# Fitting a minibinder to the loops of an acetyltransferase

The site on this acetyltransferase from Actinomycetota posed a mixed chemical problem. A helical patch of phenylalanine, leucine and isoleucine lay between loops rich in glycine, proline and charged residues. A 66-residue minibinder had to cover greasy side chains while also satisfying the polar groups around them. All structures and outcomes here came from computation, and none was measured by experiment.

Target sequence: MELILRPPTAADEAGCRALPEQLLADGSWEELPSTVAREAAGIDLAPGRVPADFLLAEVDGQVVGRVSIRQALNDFLRTIGGHIGYAVGPDFRRHGCATEILRQSVTRLNALGVDRVLVTCDDDNIASARTIERCGGVLENIWQPSTDPGNEPVKPKRRYWIG

Starting binder: MYDLEVLRDEKGKYHIKYEDKEYVLNDPNAEIYELYLDDDGYLYVLVKDEKKKEEKIYAIKISNFK

A model of the two together, with the target as the first chain:
Amino acid sequence: MELILRPPTAADEAGCRALPEQLLADGSWEELPSTVAREAAGIDLAPGRVPADFLLAEVDGQVVGRVSIRQALNDFLRTIGGHIGYAVGPDFRRHGCATEILRQSVTRLNALGVDRVLVTCDDDNIASARTIERCGGVLENIWQPSTDPGNEPVKPKRRYWIG
Amino acid sequence: MYDLEVLRDEKGKYHIKYEDKEYVLNDPNAEIYELYLDDDGYLYVLVKDEKKKEEKIYAIKISNFK
Repeated sequence: MELILRPPTAADEAGCRALPEQLLADGSWEELPSTVAREAAGIDLAPGRVPADFLLAEVDGQVVGRVSIRQALNDFLRTIGGHIGYAVGPDFRRHGCATEILRQSVTRLNALGVDRVLVTCDDDNIASARTIERCGGVLENIWQPSTDPGNEPVKPKRRYWIG
Repeated sequence: MYDLEVLRDEKGKYHIKYEDKEYVLNDPNAEIYELYLDDDGYLYVLVKDEKKKEEKIYAIKISNFK
């Protein structure tokens, strides 16, 4: 079985509905490929965003997940977001898809000259922590959220370096 | 998507504006230096207190803007 990372197309709408949280502009799949292309080119980025590749993970013609890959880190990304954010659809977990998505994403970054890759996960996300460690991630620290009044209750983040 | 605005009022409080709504950040000694809007509607606000030489990140839901 071979996992392929590729840009989304408008034809992918049905497969993507099973995925957690998508980069969709007000629900228009017909515009998603152009939005993804602009984000990859660094054009019209939302606040704090950097150029990023949004790719679907496909196995045997089936979309099983997705990944966002960023070559550069600003202060937010260096703290919480990392170089790589991935997700696997609930029906495709525990089949090695997350590990393969992460491995291919690191290879892509290495080919672009990013030799040390930051990947993060919620501290209580055991599955993600195991995936990152399986890919050679070494824990640097666990970021603790601020206790200031008015903050949303965000989880602590494990920060791993691969490479 | 590009209508996120940061204004400082007469008392030094930050008003972070999104569309027709705003959030008032009540941290008068902080300076905002970076904003990050994630896909889940969280706005992360990176601030530094130059007097204390401290940095922190606020997490604010856009849905809580008024």

Binder strand 4 ran alongside target Pro47 to Arg49, strand 5 covered target Phe76, and strand 6 met the target loop around Glu152. Each trial was compared with the parent, the best design up to that point. Edited residues always belong to the binder.

## The N-terminus and the loop contacts

Trial 1, Leu4 to Ile with Ala59 to His, ranked lower than the parent. Leu4 had rested on target Pro47, and the Ala59 backbone had hydrogen-bonded to target Asn151 and Glu152. The variant had no reliable pose, so neither edit could be singled out.

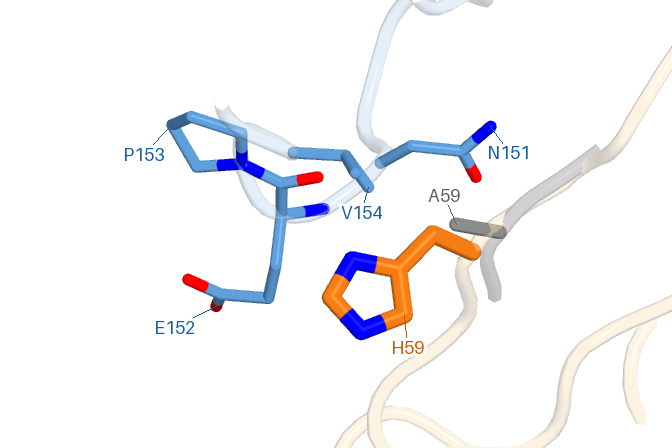
Ala59 to His beside target Asn151, Glu152 and Val154, with the old side chain gray, the new one orange and target residues blue. The close-ups each come from a single predicted structure, whose polar contacts are dashed; the description keeps to bonds found in a majority of the models.

Trial 2 combined Tyr2 to Ile, Leu4 to Asn, Leu37 to Ile and Leu46 to Phe, and scored below the parent. Its placement was uncertain. Tyr2 and Leu4 had covered target Leu45 to Pro47, a nonpolar stretch that smaller or more polar side chains might cover less well. Leu37 had paired with target Pro47 through its backbone, and Leu46 had lain against target Asp75 and Phe76.

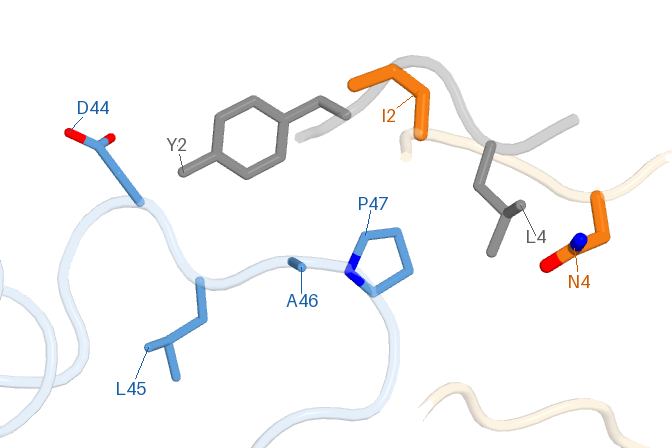
Tyr2 to Ile and Leu4 to Asn near target Leu45, Ala46 and Pro47.

## The helical patch and its rim

Trial 3, Asn29 to Glu with Tyr44 to Trp, ranked higher. Position 29 made no lasting contact with either side chain. Trp44 kept the tyrosine's packing on target Phe76 and Ile80 and also reached Val154, so the larger ring plausibly covered more nonpolar surface, though it was not tested alone. Both edits were carried forward.

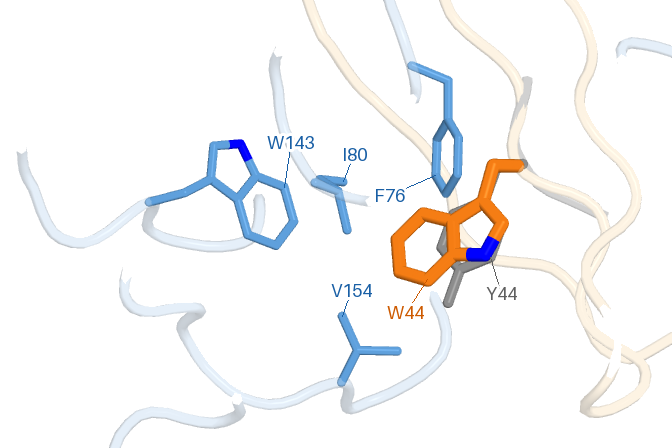
Tyr44 to Trp among target Phe76, Ile80, Trp143 and Val154.

With Glu34 to Ile and Tyr42 to Asp, trial 4 scored far below the parent. Glu34 had hydrogen-bonded to the backbone of target Asp75 and Phe76, which an isoleucine side chain cannot do. Tyr42 had lain on target Glu152 and Val154, where aspartate might bring charge repulsion. No dependable pose emerged to check either idea.

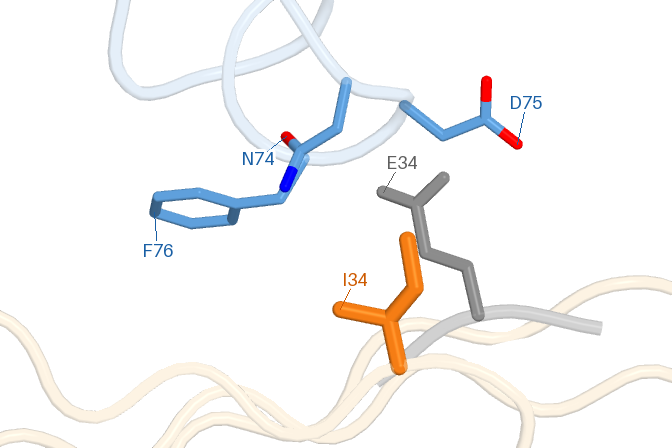
Glu34 to Ile beside target Asn74, Asp75 and Phe76.

Trial 5 changed Leu4 to Gln, Asp39 to Thr and Trp44 to Tyr, and ranked much lower. The binder shifted on the target. Gln4 no longer held target Pro47, and Thr39 exchanged the salt bridge with target Arg49 for contacts with Phe54 and Arg66. Tyr44 retained the tryptophan's partners, suggesting that the cost lay in the lost outer contacts.

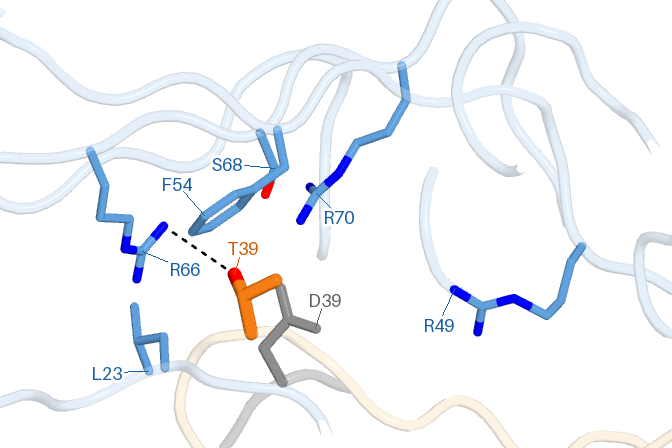
Asp39 to Thr near target Arg49, Phe54 and Arg66.

Glu34 to Asn, Lys61 to Arg and Asn64 to Asp put trial 6 far below the parent, with no trustworthy pose. Asparagine may have been too short to reach the target backbone as Glu34 had. Lys61 had packed against target Glu152 and Asn64 had hydrogen-bonded to it, so Asp64 risked placing acid against acid.

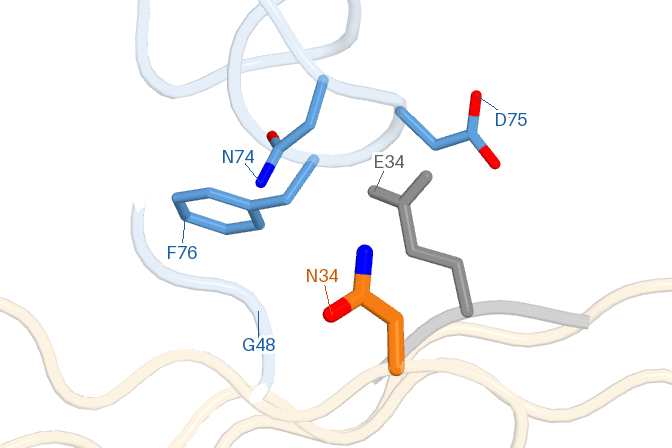
Glu34 to Asn near target Gly48, Asn74, Asp75 and Phe76.

## Strand 6 and the Glu152 loop

Trial 7, comprising Leu35 to Arg, Ala59 to His and Asn64 to His, ranked lower. Both histidines preserved the earlier contacts with the target loop. Arg35 made a backbone hydrogen bond to target Gly48, while the Leu37 backbone lost one to target Arg49. These small exchanges did not clearly explain the result.

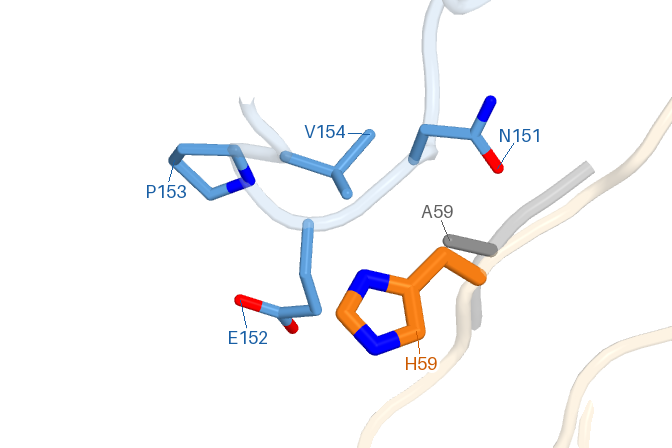
Ala59 to His against target Asn151, Glu152, Pro153 and Val154.

In trial 8, Leu46 to Tyr, Lys61 to Met and Asn64 to Asp scored well below the parent. The complex could not be modelled with confidence. Removing a positive charge and adding a negative one beside target Glu152 was probably unfavorable, and tyrosine may have fitted poorly where leucine had met target Asp75 and Phe76.

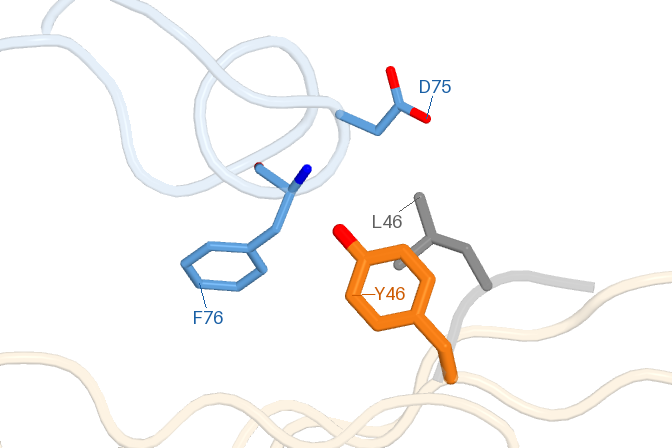
Leu46 to Tyr beside target Asp75 and Phe76.

Trial 9 made Lys48 to Tyr, Glu55 to Lys and Ala59 to Pro, and scored above the parent. Glu55 had lacked a steady partner, whereas Lys55 formed a salt bridge with target Asp75, which also gained a hydrogen bond from binder Tyr33. Pro59 packed on target Glu152 and Val154, without the alanine's backbone hydrogen bonds in this model. Position 48 stayed clear of the target. The new charge pair was a likely contributor, and all three edits entered the parent.

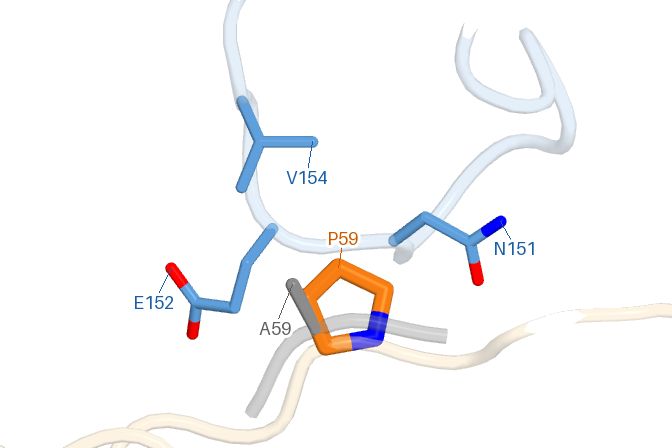
Ala59 to Pro beside target Asn151, Glu152 and Val154.

## The strands across the Phe76 patch

Trial 10, Glu34 to Met with Trp44 to Tyr, ranked about level with the parent, which was retained. Met34 still packed on target Asn74 and Asp75 but lacked the glutamate's hydrogen bonds, and Tyr44 no longer reached target Val154. Neither those bonds nor the larger ring therefore seemed indispensable.

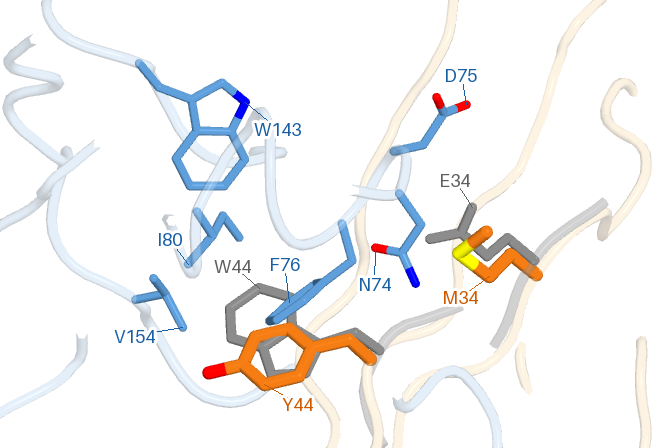
Glu34 to Met and Trp44 to Tyr around target Asn74, Asp75, Phe76 and Ile80.

Leu37 to Ile, Trp44 to Tyr, Lys55 to Pro and Pro59 to Ala left trial 11 ranked far lower. Pro55 could not maintain the salt bridge to target Asp75, and of the tryptophan's target partners Tyr44 kept only Phe76. Ile37 lost target Ala46, and binder Tyr2 came away from the same loop. Ala59 regained a backbone bond to target Glu152, apparently too little to offset such widespread losses.

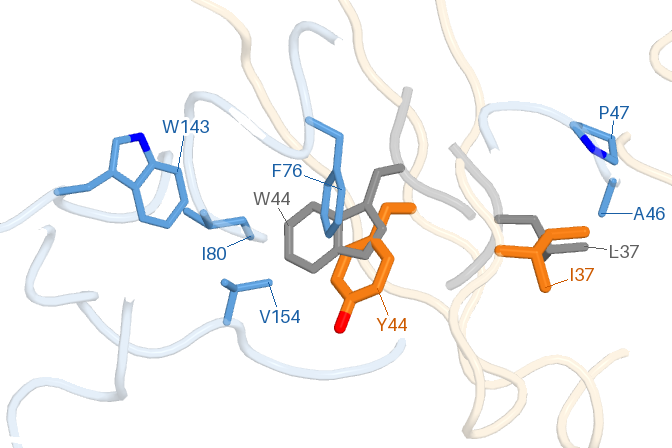
Leu37 to Ile and Trp44 to Tyr with target Ala46, Pro47, Phe76 and Ile80.

## The turn facing Arg49

Trial 12 brought together Asp39 to Asn, Asp40 to Phe, Tyr42 to Met and Asp49 to Asn, and ranked higher. Asn39 replaced the salt bridge to target Arg49 with a hydrogen bond, and binder Tyr36 gained a bond to that arginine too. Met42 packed on target Glu152 as tyrosine had, while Phe40 and Asn49 had no stable target contacts. Shedding negative charge may have suited this acid-rich site. All four edits were kept.

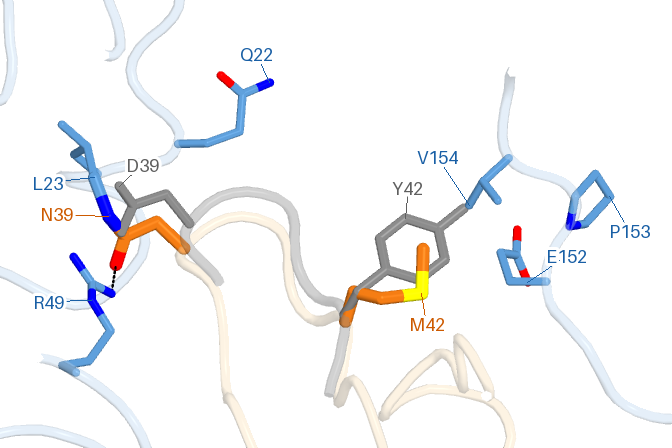
Asp39 to Asn and Tyr42 to Met near target Arg49, Glu152 and Val154.

For trial 13, Lys17 to Tyr, Leu35 to Phe, Asn39 to Asp and Met42 to Tyr scored roughly even with the parent and were not adopted. Asp39 formed salt bridges with target Arg49 and Arg66, but the Tyr36 bond to Arg49 disappeared, as did the backbone bond from position 35 to target Gly48. Tyr42 still met target Glu152, and position 17 remained out of contact. Gains and losses may have cancelled.

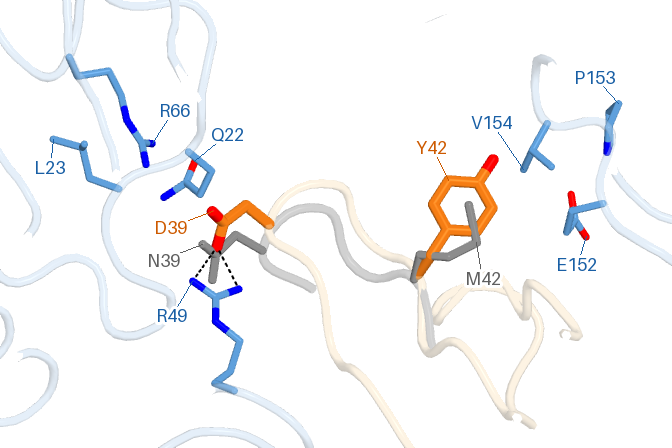
Asn39 to Asp and Met42 to Tyr near target Arg49, Arg66 and Glu152.

## Around Asp75 and along strand 4

Trial 14 introduced Asp38 to Trp, Asn39 to Thr, Leu46 to Met and Lys55 to Glu, and fell far below the parent. No convincing pose was found. Glu55 reversed the charge that had paired with target Asp75, while the other edits altered residues facing target Arg49 and Phe76. Any of these could have contributed.

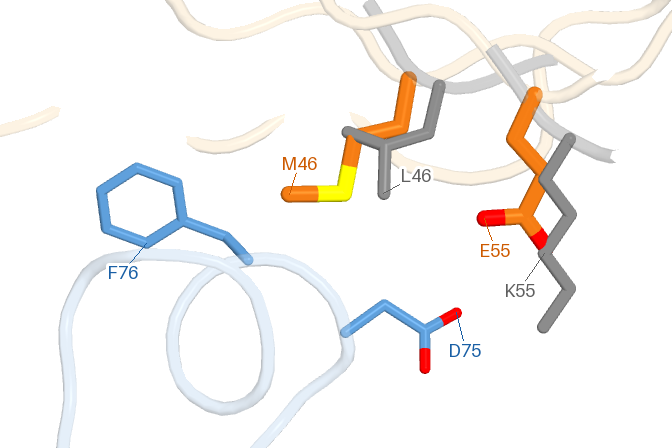
Leu46 to Met and Lys55 to Glu beside target Asp75 and Phe76.

Trial 15, Glu34 to Asn with Phe40 to Met, ranked much lower. Asn34 only grazed the target residues that glutamate had held, and binder Tyr33, Tyr36 and Lys55 lost their polar links to target Asp75 and Arg49. Met40 picked up target Gln22. Since methionine had been tolerated at position 34, the asparagine's short reach was a plausible cause.

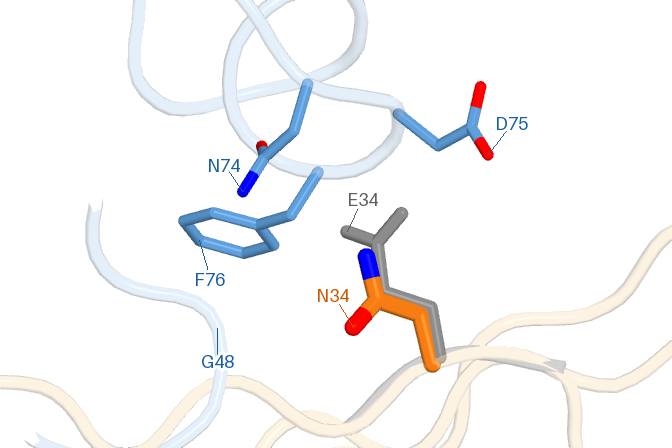
Glu34 to Asn facing target Gly48, Asn74, Asp75 and Phe76.

With Tyr36 to Val, Lys55 to His, Tyr58 to Leu and Lys61 to His, trial 16 scored far below the parent and lacked a credible pose. Tyr36 had spanned target Gly48, Arg49, Phe76 and Leu77, a gap that valine was unlikely to fill. The other edits removed lysines beside target Asp75 and Glu152 and the ring on target Asp148.

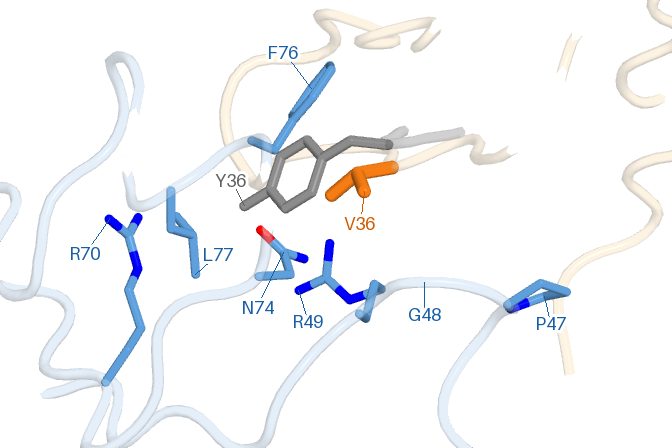
Tyr36 to Val among target Gly48, Arg49, Phe76 and Leu77.

Trial 17, Leu37 to Ile, Leu46 to Lys and Tyr58 to Glu, ranked far lower, and its binding geometry was unresolved. Lys46 would have put a charge against target Phe76, and Glu58 an acid beside target Asp148. Ile37 added branching next to a backbone that had paired with target Pro47.

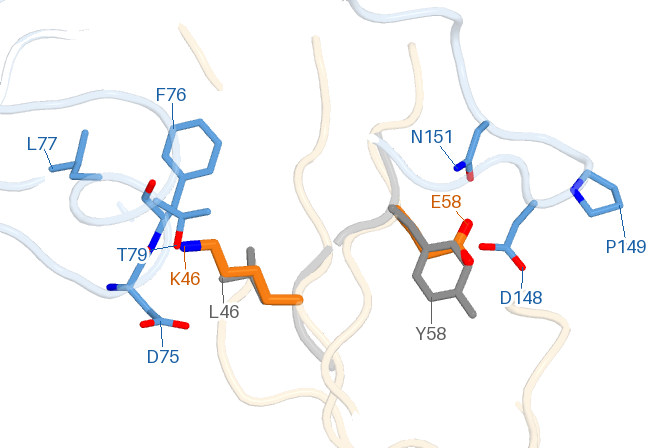
Leu46 to Lys and Tyr58 to Glu near target Asp75, Phe76 and Asp148, with the variant laid onto the parent's pose.

Glu34 to Gln, Leu35 to Ile and Tyr36 to Phe placed trial 18 well below the parent. Gln34 bonded to the backbone of target Gly48 instead of Asp75 and Phe76. Phe36, lacking the hydroxyl, lost target Arg49 and touched only Phe76. Backbone pairing from positions 35 and 37 also vanished, suggesting that the strand edge had loosened as a whole.

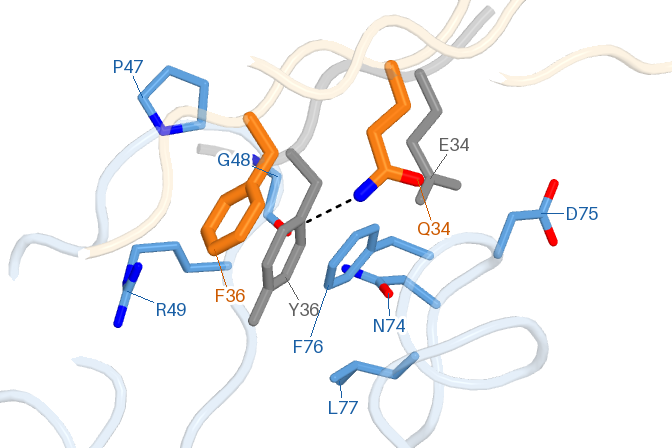
Tyr36 to Phe and Glu34 to Gln among target Gly48, Arg49, Asp75 and Phe76.

## The interface as a whole

The best design came from trial 12 and carried the edits of trials 3, 9 and 12. It ranked far higher than the start, with a confidently predicted interface.

Its sequence: MYDLEVLRDEKGKYHIKYEDKEYVLNDPEAEIYELYLDNFGMLWVLVYNEKKKEKKIYPIKISNFK

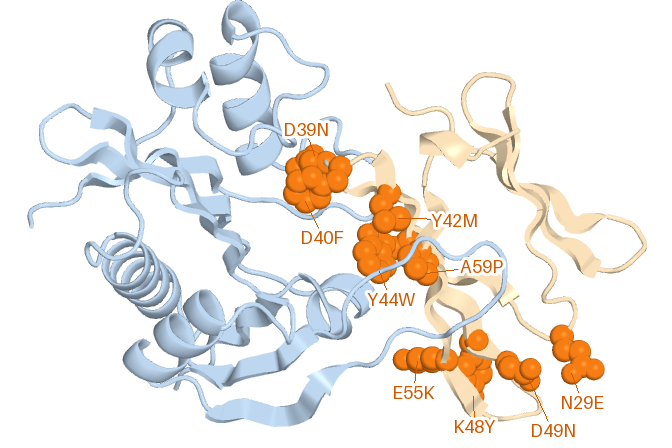
The whole final complex, with the target pale blue, the binder pale orange and side chains that differ from the start shown as orange spheres.

Because edits always came in groups, preferences at single positions remained inferences. The predictions favored a binder strand edge, Leu35 to Leu37, paired with the backbone of target Pro47 and Gly48, with Tyr2 and Leu4 covering the same loop. Over the patch around target Phe76, they favored Tyr36, a large aromatic at position 44, Leu46 and the unedited Ile57. Position 34 did best with the long side chain of glutamate or methionine, although glutamine fared poorly in the combination tried.

At the rim, the models favored Lys55 opposite target Asp75, Asn or Asp at position 39 facing target Arg49, and Lys56 and Tyr58 at target Asp148. Around target Glu152, they favored Met or Tyr at position 42, together with Pro59, Lys61 and Asn64. The predictions argued against new acids near target Asp75, Asp148 or Glu152, against shortening position 34, and against replacing Tyr36, Leu37 or Leu46.